# Tuning an antibody Fv against an ABM domain-containing protein

The target is an ABM domain-containing protein, or possibly one domain of it: MPQSTVAIHTTRVLARAGCSGQVEACLSPLIEPTLQMQGCLHFALQQSRNEPLLWHVVGYWQDQASMLAYFESPLMQVYSVLMHSHVVDRLDFQSDCDAAVSGLQKRAG

The starting Fv, with VH and VL each numbered sequentially: VH: EVQLVQSGPELKKPGASVKVSCKASGYTFTNLFMNWVRQAPGQGLEWMGWIIADEGKTTYADDFKGRFVFSLDTSVSTAYLQISSLKAEDTAVYYCERFGEYGNWGQGTLVTVSS VL: DIQVTQSPSSLSASVGDRVTITCITSTDVGYNLNWYQQKPGKVPKLLISGASKLQPGVPSRFSGSGSGTDFTLTISSLQPEDVATYYCLQYRNGIFTFGQGTKVEIK

The two are predicted to dock like this:
């Protein structure tokens, strides 16, 4: 029997000094459309309590195929917008499936 | 093989509290998405809400906001359901369900609330 | 607040019969629908995830179909061990709703 689990990702977004509000404004619109996607169980934008410039975008998906569809969706263009706006020092894509995020890390980075 | 082992049956009086446990064996809580489900005697399945490993984030169905509290102790791979101010209508079997593509259920915990 | 209605509420059929159970949601849920089997006195068991994905160890006589608002669980040839209550569960947006259940019995 396969070891069943949900698929989880965390995208860490480190805002440049003074730009945390702009990062929040750019990422907040991602929440509702992503929640509408097939297999999306939870999707949230969180500000780190200890590092006010650090934001986490966390997603829980019913399966890996659903999470992969998210990473391949047009919604991911928000991260290109962030990087081109020069409001972010660092952008890190992490998931429990490394292949799903490897291409994204190259484009962001 | 993942197994969810729940605590034994409980007999309580109205107004008391109960804490049901759900221990995962063969599984760590790194990717946990856990539903709690109620089944009153002779009735269907009723979703109560979920808890995830990410800081113990929870969501409750509307009928379960208030007296029902989910929690986790990741050090012992155990999820908990606490019900306060017990009422007779809380008599039911309470299940934990590890949700996902190949999810599975605990064996259920009967809570009986009787004067 | 997505409502889920199963039909029929109960049915009685002979061994070998084709059985269909339907699940209708009040809103488009895509493929975010699972089917569960609960045999008398037992815990529920996941049969089908994502509308049509058969779980390991589930007999091939079980199948699921549909998307959006209309879903069907089919048992192609009913067996005595299939006596159970069947539930659908929608989970769009991480908000979950069970159908009321369909009790299947052998004549």

Every structure and effect described here comes from a computational prediction of the interface, not from a measurement.

## 1. What does VH E101D do?

This mutation is predicted to destabilize the complex, so the starting design remains the template. In CDR-H3, E101 forms a backbone hydrogen bond with target Q62. The shorter aspartate bonds to target T5 instead, while its negative charge stays near target D63. Losing the Q62 link may be the cost.

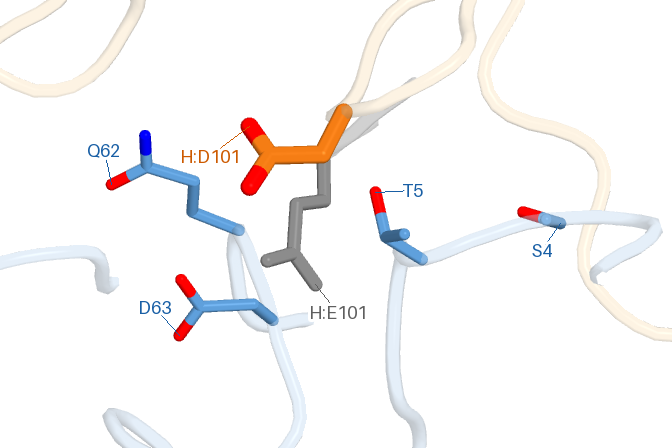
VH E101D near target T5, Q62 and D63, with the old side chain gray, the new one orange and target residues blue. These views use one predicted model apiece and draw its polar contacts as dashes; the text goes by what most predictions agree on, which may be fewer bonds.

## 2. How do VL G30K and N93T fare?

The modelled interface improves, and this candidate becomes the template. In CDR-L1, lysine lies against target Q38, which glycine hardly reaches. In CDR-L3, threonine turns glancing contacts into packing against target Q36, whose backbone gains a hydrogen bond from VL R92. Either mutation could be responsible.

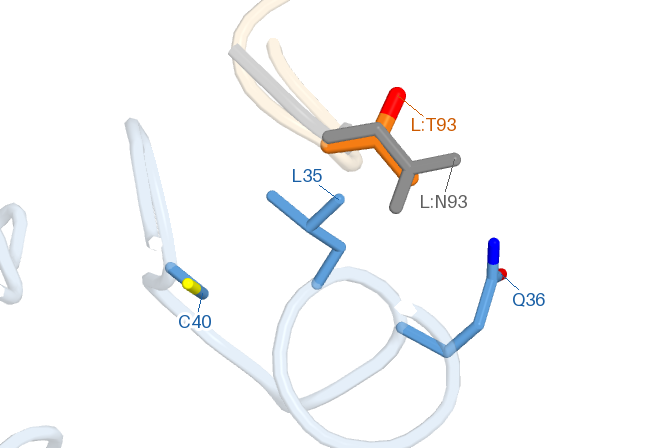
VL N93T beside target L35, Q36 and C40.

## 3. What happens with VH N31G and E101Y?

The calculation strongly disfavors the pair. Glycine removes the CDR-H1 side chain that rests on target I8, while tyrosine adds bulk beside target T5, Q62 and D63. The candidate cannot be placed reliably on the target, so its contacts are unknown.

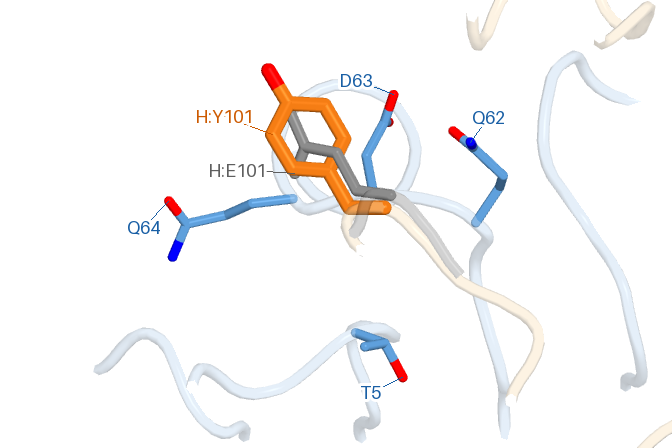
VH E101Y laid onto the template's pose, near target T5, Q62 and D63.

## 4. What about VH Y102F with VL S49H and F96Y?

This candidate is expected to be a much weaker binder. In the template, VH Y102, VL framework residue S49 and VL F96 only graze target T5, Q62 and L41, respectively. Such light contacts do not explain why the mutant has no dependable binding orientation.

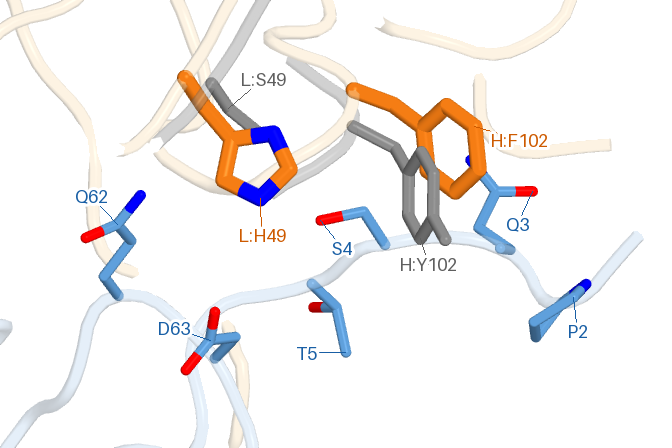
VH Y102F and VL S49H with target P2, T5 and Q62.

## 5. How do VH Y102H and VL Y31H compare with the template?

The modelled interface deteriorates sharply. VH H102 remains peripheral, and VL H31 keeps its backbone hydrogen bond to target Q38 while adding packing. Elsewhere, VH R98 loses its bond to the target Q3 backbone, which may contribute, though the contacts offer no clear cause.

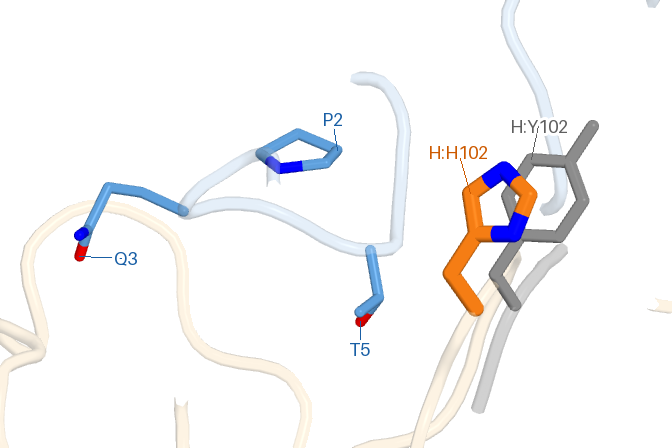
VH Y102H near target P2, Q3 and T5.

## 6. What follows from VH T30L with VL Y31L and N32L?

The three leucines are predicted to destabilize the complex severely, leaving its geometry uncertain. VH T30 only brushes target I8, but VL Y31 and N32 hydrogen-bond to target Q38, and N32 also to the G39 backbone. Leucine's side chain cannot make such bonds, so position 32 is a plausible suspect.

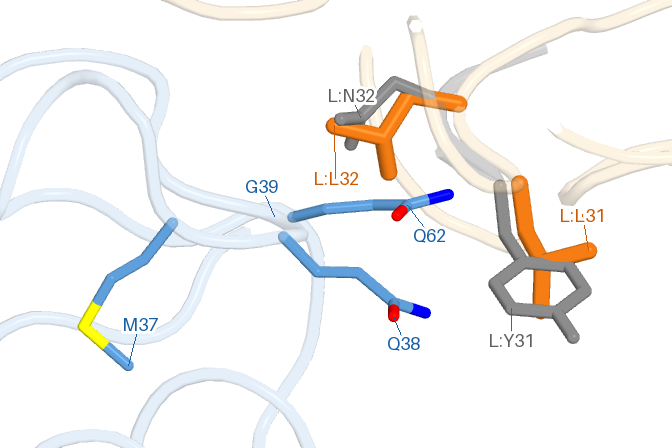
VL Y31L and N32L beside target M37, Q38 and G39.

## 7. What does VH E101D do on the current template?

Here it is heavily disfavored by the calculation. Aspartate holds target T5 but gives up the backbone bond to Q62, and it still sits near the like-charged D63. VH R98 and F99 also lose hydrogen bonds to target Q3 and T5, suggesting a disturbance along CDR-H3.

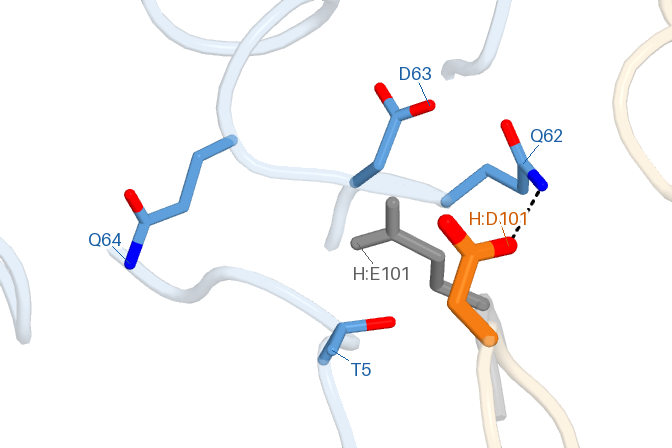
VH E101D among target T5, Q62, D63 and Q64.

## 8. How does VL N32D fare?

The modelled interface is about as good as before, and the template stays. Aspartate keeps the hydrogen bond to the target G39 backbone and trades the one to Q38 for packing. A small polar side chain that reaches G39 may be enough.

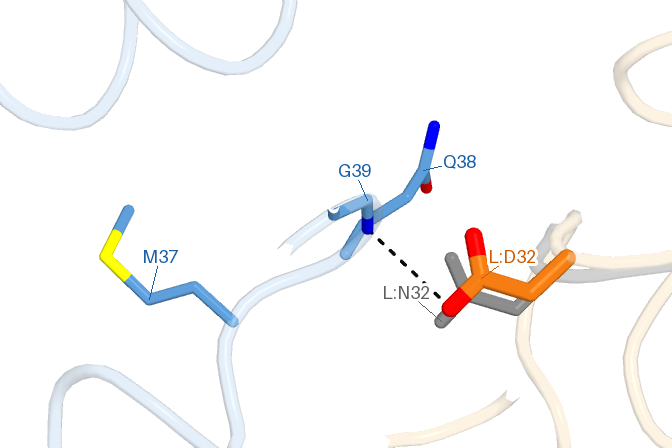
VL N32D next to target M37, Q38 and G39.

## 9. What is the effect of VH F33I?

A far weaker binder is expected, with no trustworthy placement on the target. In CDR-H1, the F33 ring sits against target V6 and L41. Isoleucine is also hydrophobic, but shorter and branched, so this patch probably demands the right shape and reach too.

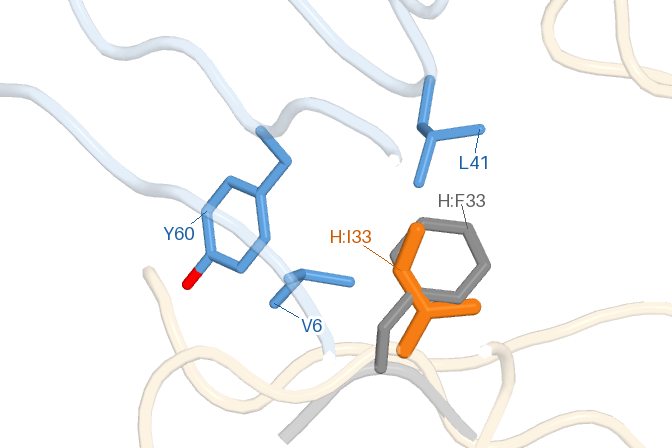
VH F33I laid onto the template's pose, beside target V6, L41 and Y60.

## 10. What happens with VH F99N and VL Y91R?

Together they are predicted to destabilize the complex greatly. VH F99 covers target L41 and bonds through its backbone to T5, while VL Y91 leans on target Q62. Replacing both rings with polar or charged groups probably sacrifices packing, although the new arrangement is too uncertain to inspect.

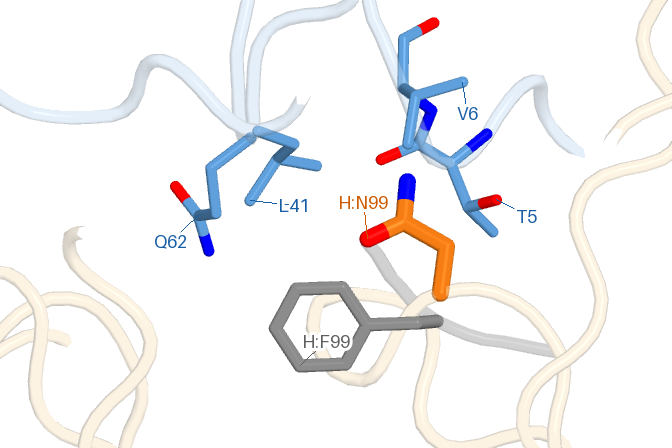
VH F99N laid onto the template's pose, near target T5, V6, L41 and Q62.

## 11. What does VL Y31K change?

The calculation favors this mutation, and it joins the template. Lysine keeps the backbone hydrogen bond that tyrosine makes to target Q38, so the ring appears dispensable. VH F33 gains contact with target Y60, and VL Y91 with target L41. Both gains also appear in the disfavored candidate 5, so they do not settle the cause.

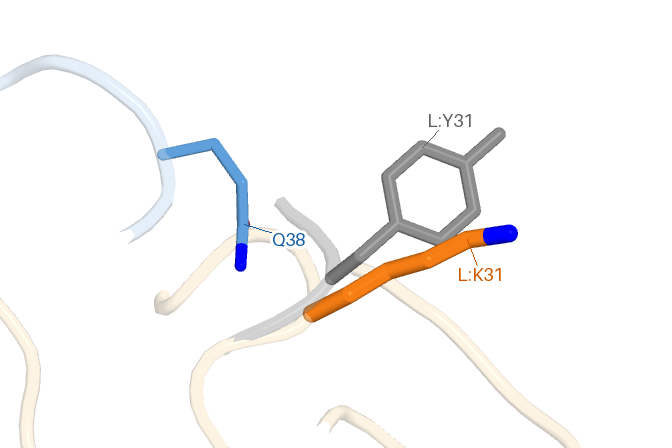
VL Y31K beside target Q38.

## 12. How do VH Y27L, VH E101D and VL N32D behave together?

The trio is predicted to stabilize the complex and is carried forward. VH L27 just reaches target Q3, where tyrosine has no steady contact. VL D32 loses a hydrogen bond to target Q38 but retains the one to G39. VH D101 keeps the backbone pairing with target T5 and this time hydrogen-bonds to Q62, as does VL K53.

Retaining a link from position 101 to Q62 may explain why aspartate is now tolerated, but no single mutation can take the credit.

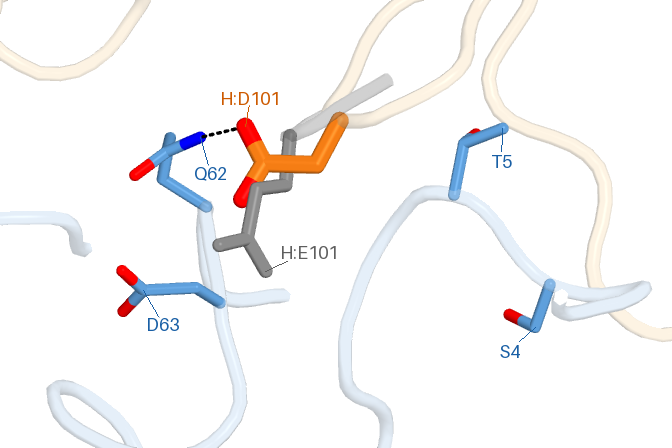
VH E101D with target S4, T5, Q62 and D63.

## 13. What about VH F33M and D101L?

With both, the modelled interface deteriorates badly. Methionine touches target L41 and Y60 but misses V6. Leucine removes the like charge beside target D63, yet neither it nor VL K53 bonds to target Q62. These losses may outweigh any relief from repulsion.

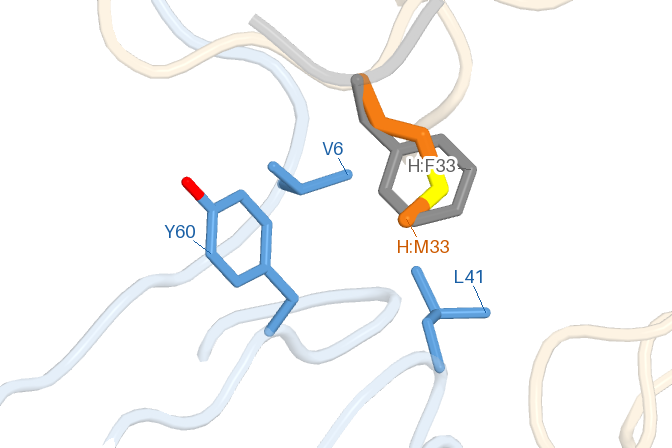
VH F33M near target V6, L41 and Y60.

## 14. How do VH N31W and VL D32F fare?

This pair is strongly disfavored by the calculation, and no reliable complex emerges. Large rings replace VH N31, which contacts target I8, and VL D32, which bonds to the target G39 backbone. Crowding or loss of that bond could be to blame.

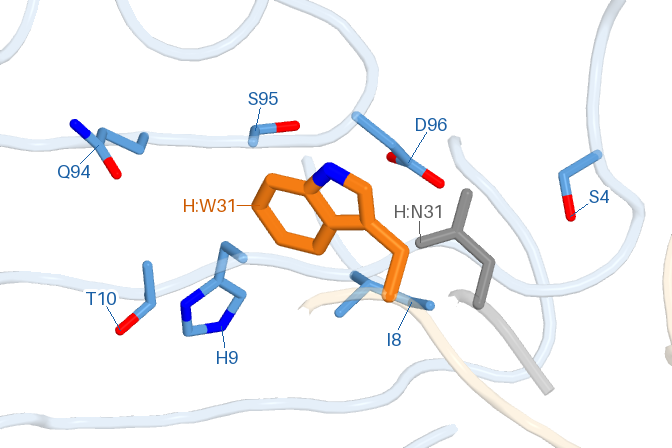
VH N31W near target S4, I8 and D96.

## 15. What is the effect of VH F99L?

The result is expected to be a much weaker binder. Leucine still meets target L41, but the backbone bonds from VH positions 99 and 101 to target T5 disappear, along with VL K53's bond to target Q62. The phenylalanine ring may hold CDR-H3 in position for its hydrogen bonds.

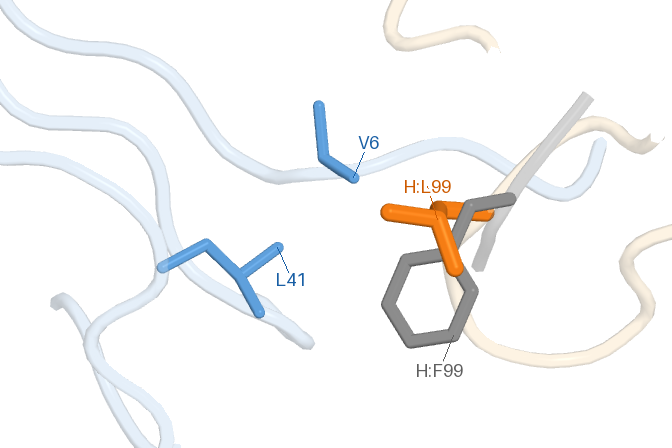
VH F99L beside target V6 and L41.

## 16. What does VL G94R do?

It is predicted to destabilize the complex substantially. This CDR-L3 glycine lightly touches target C40 and L41, whereas arginine finds no steady partner. VL R92's bond to the target backbone shifts from Q36 to L35, and VH W50 and K57 lose packing with target H42 and Q46. Glycine's small size or flexibility may be needed here.

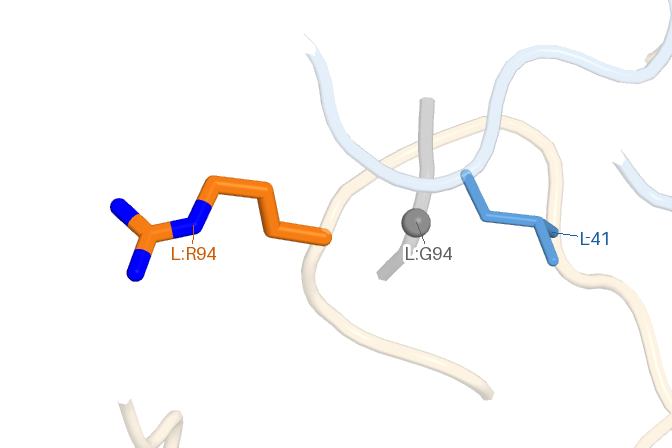
VL G94R with target L41.

## What does this target want from a binder?

Candidate 12 is the best overall and is expected to be a far stronger binder than the starting design. It carries VH Y27L and E101D, plus VL G30K, Y31K, N32D and N93T.

Its sequence is: VH: EVQLVQSGPELKKPGASVKVSCKASGLTFTNLFMNWVRQAPGQGLEWMGWIIADEGKTTYADDFKGRFVFSLDTSVSTAYLQISSLKAEDTAVYYCERFGDYGNWGQGTLVTVSS VL: DIQVTQSPSSLSASVGDRVTITCITSTDVKKDLNWYQQKPGKVPKLLISGASKLQPGVPSRFSGSGSGTDFTLTISSLQPEDVATYYCLQYRTGIFTFGQGTKVEIK

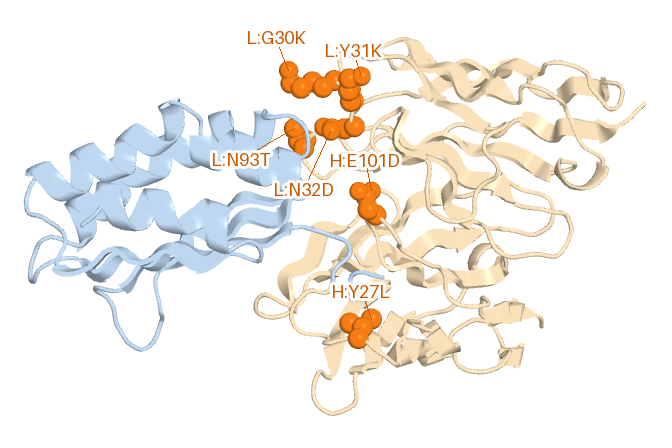
The final complex, with the target pale blue, the binder pale orange and side chains that differ from the start as orange spheres.

The predictions favor an aromatic core, with VH F33 against target V6, L41 and Y60, and VH F99 and VL Y91 also on L41. Alongside, VH W50, I52, D54 and K57 engage target H42, Q46 and Y60, though no candidate varies them.

Around that core, they favor polar contacts. VH position 101 does best as an acidic residue bonded to both target T5 and Q62, with VL K53 forming a salt bridge to target D63 in the final model. VL position 32 accepts asparagine or aspartate against the target G39 backbone, while VL K30 and K31 lie against target Q38 and VL R92 bonds to target Q36.

The calculations argue against aliphatic replacements for the two VH phenylalanines and against arginine at VL G94. Less certainly, since other mutations accompany them, they disfavor replacing VH N31 or Y102 and putting hydrophobic residues at VH 101 or VL 32. They also caution against judging a mutation out of context: VH E101D is disfavored twice alone, yet belongs to the best predicted design.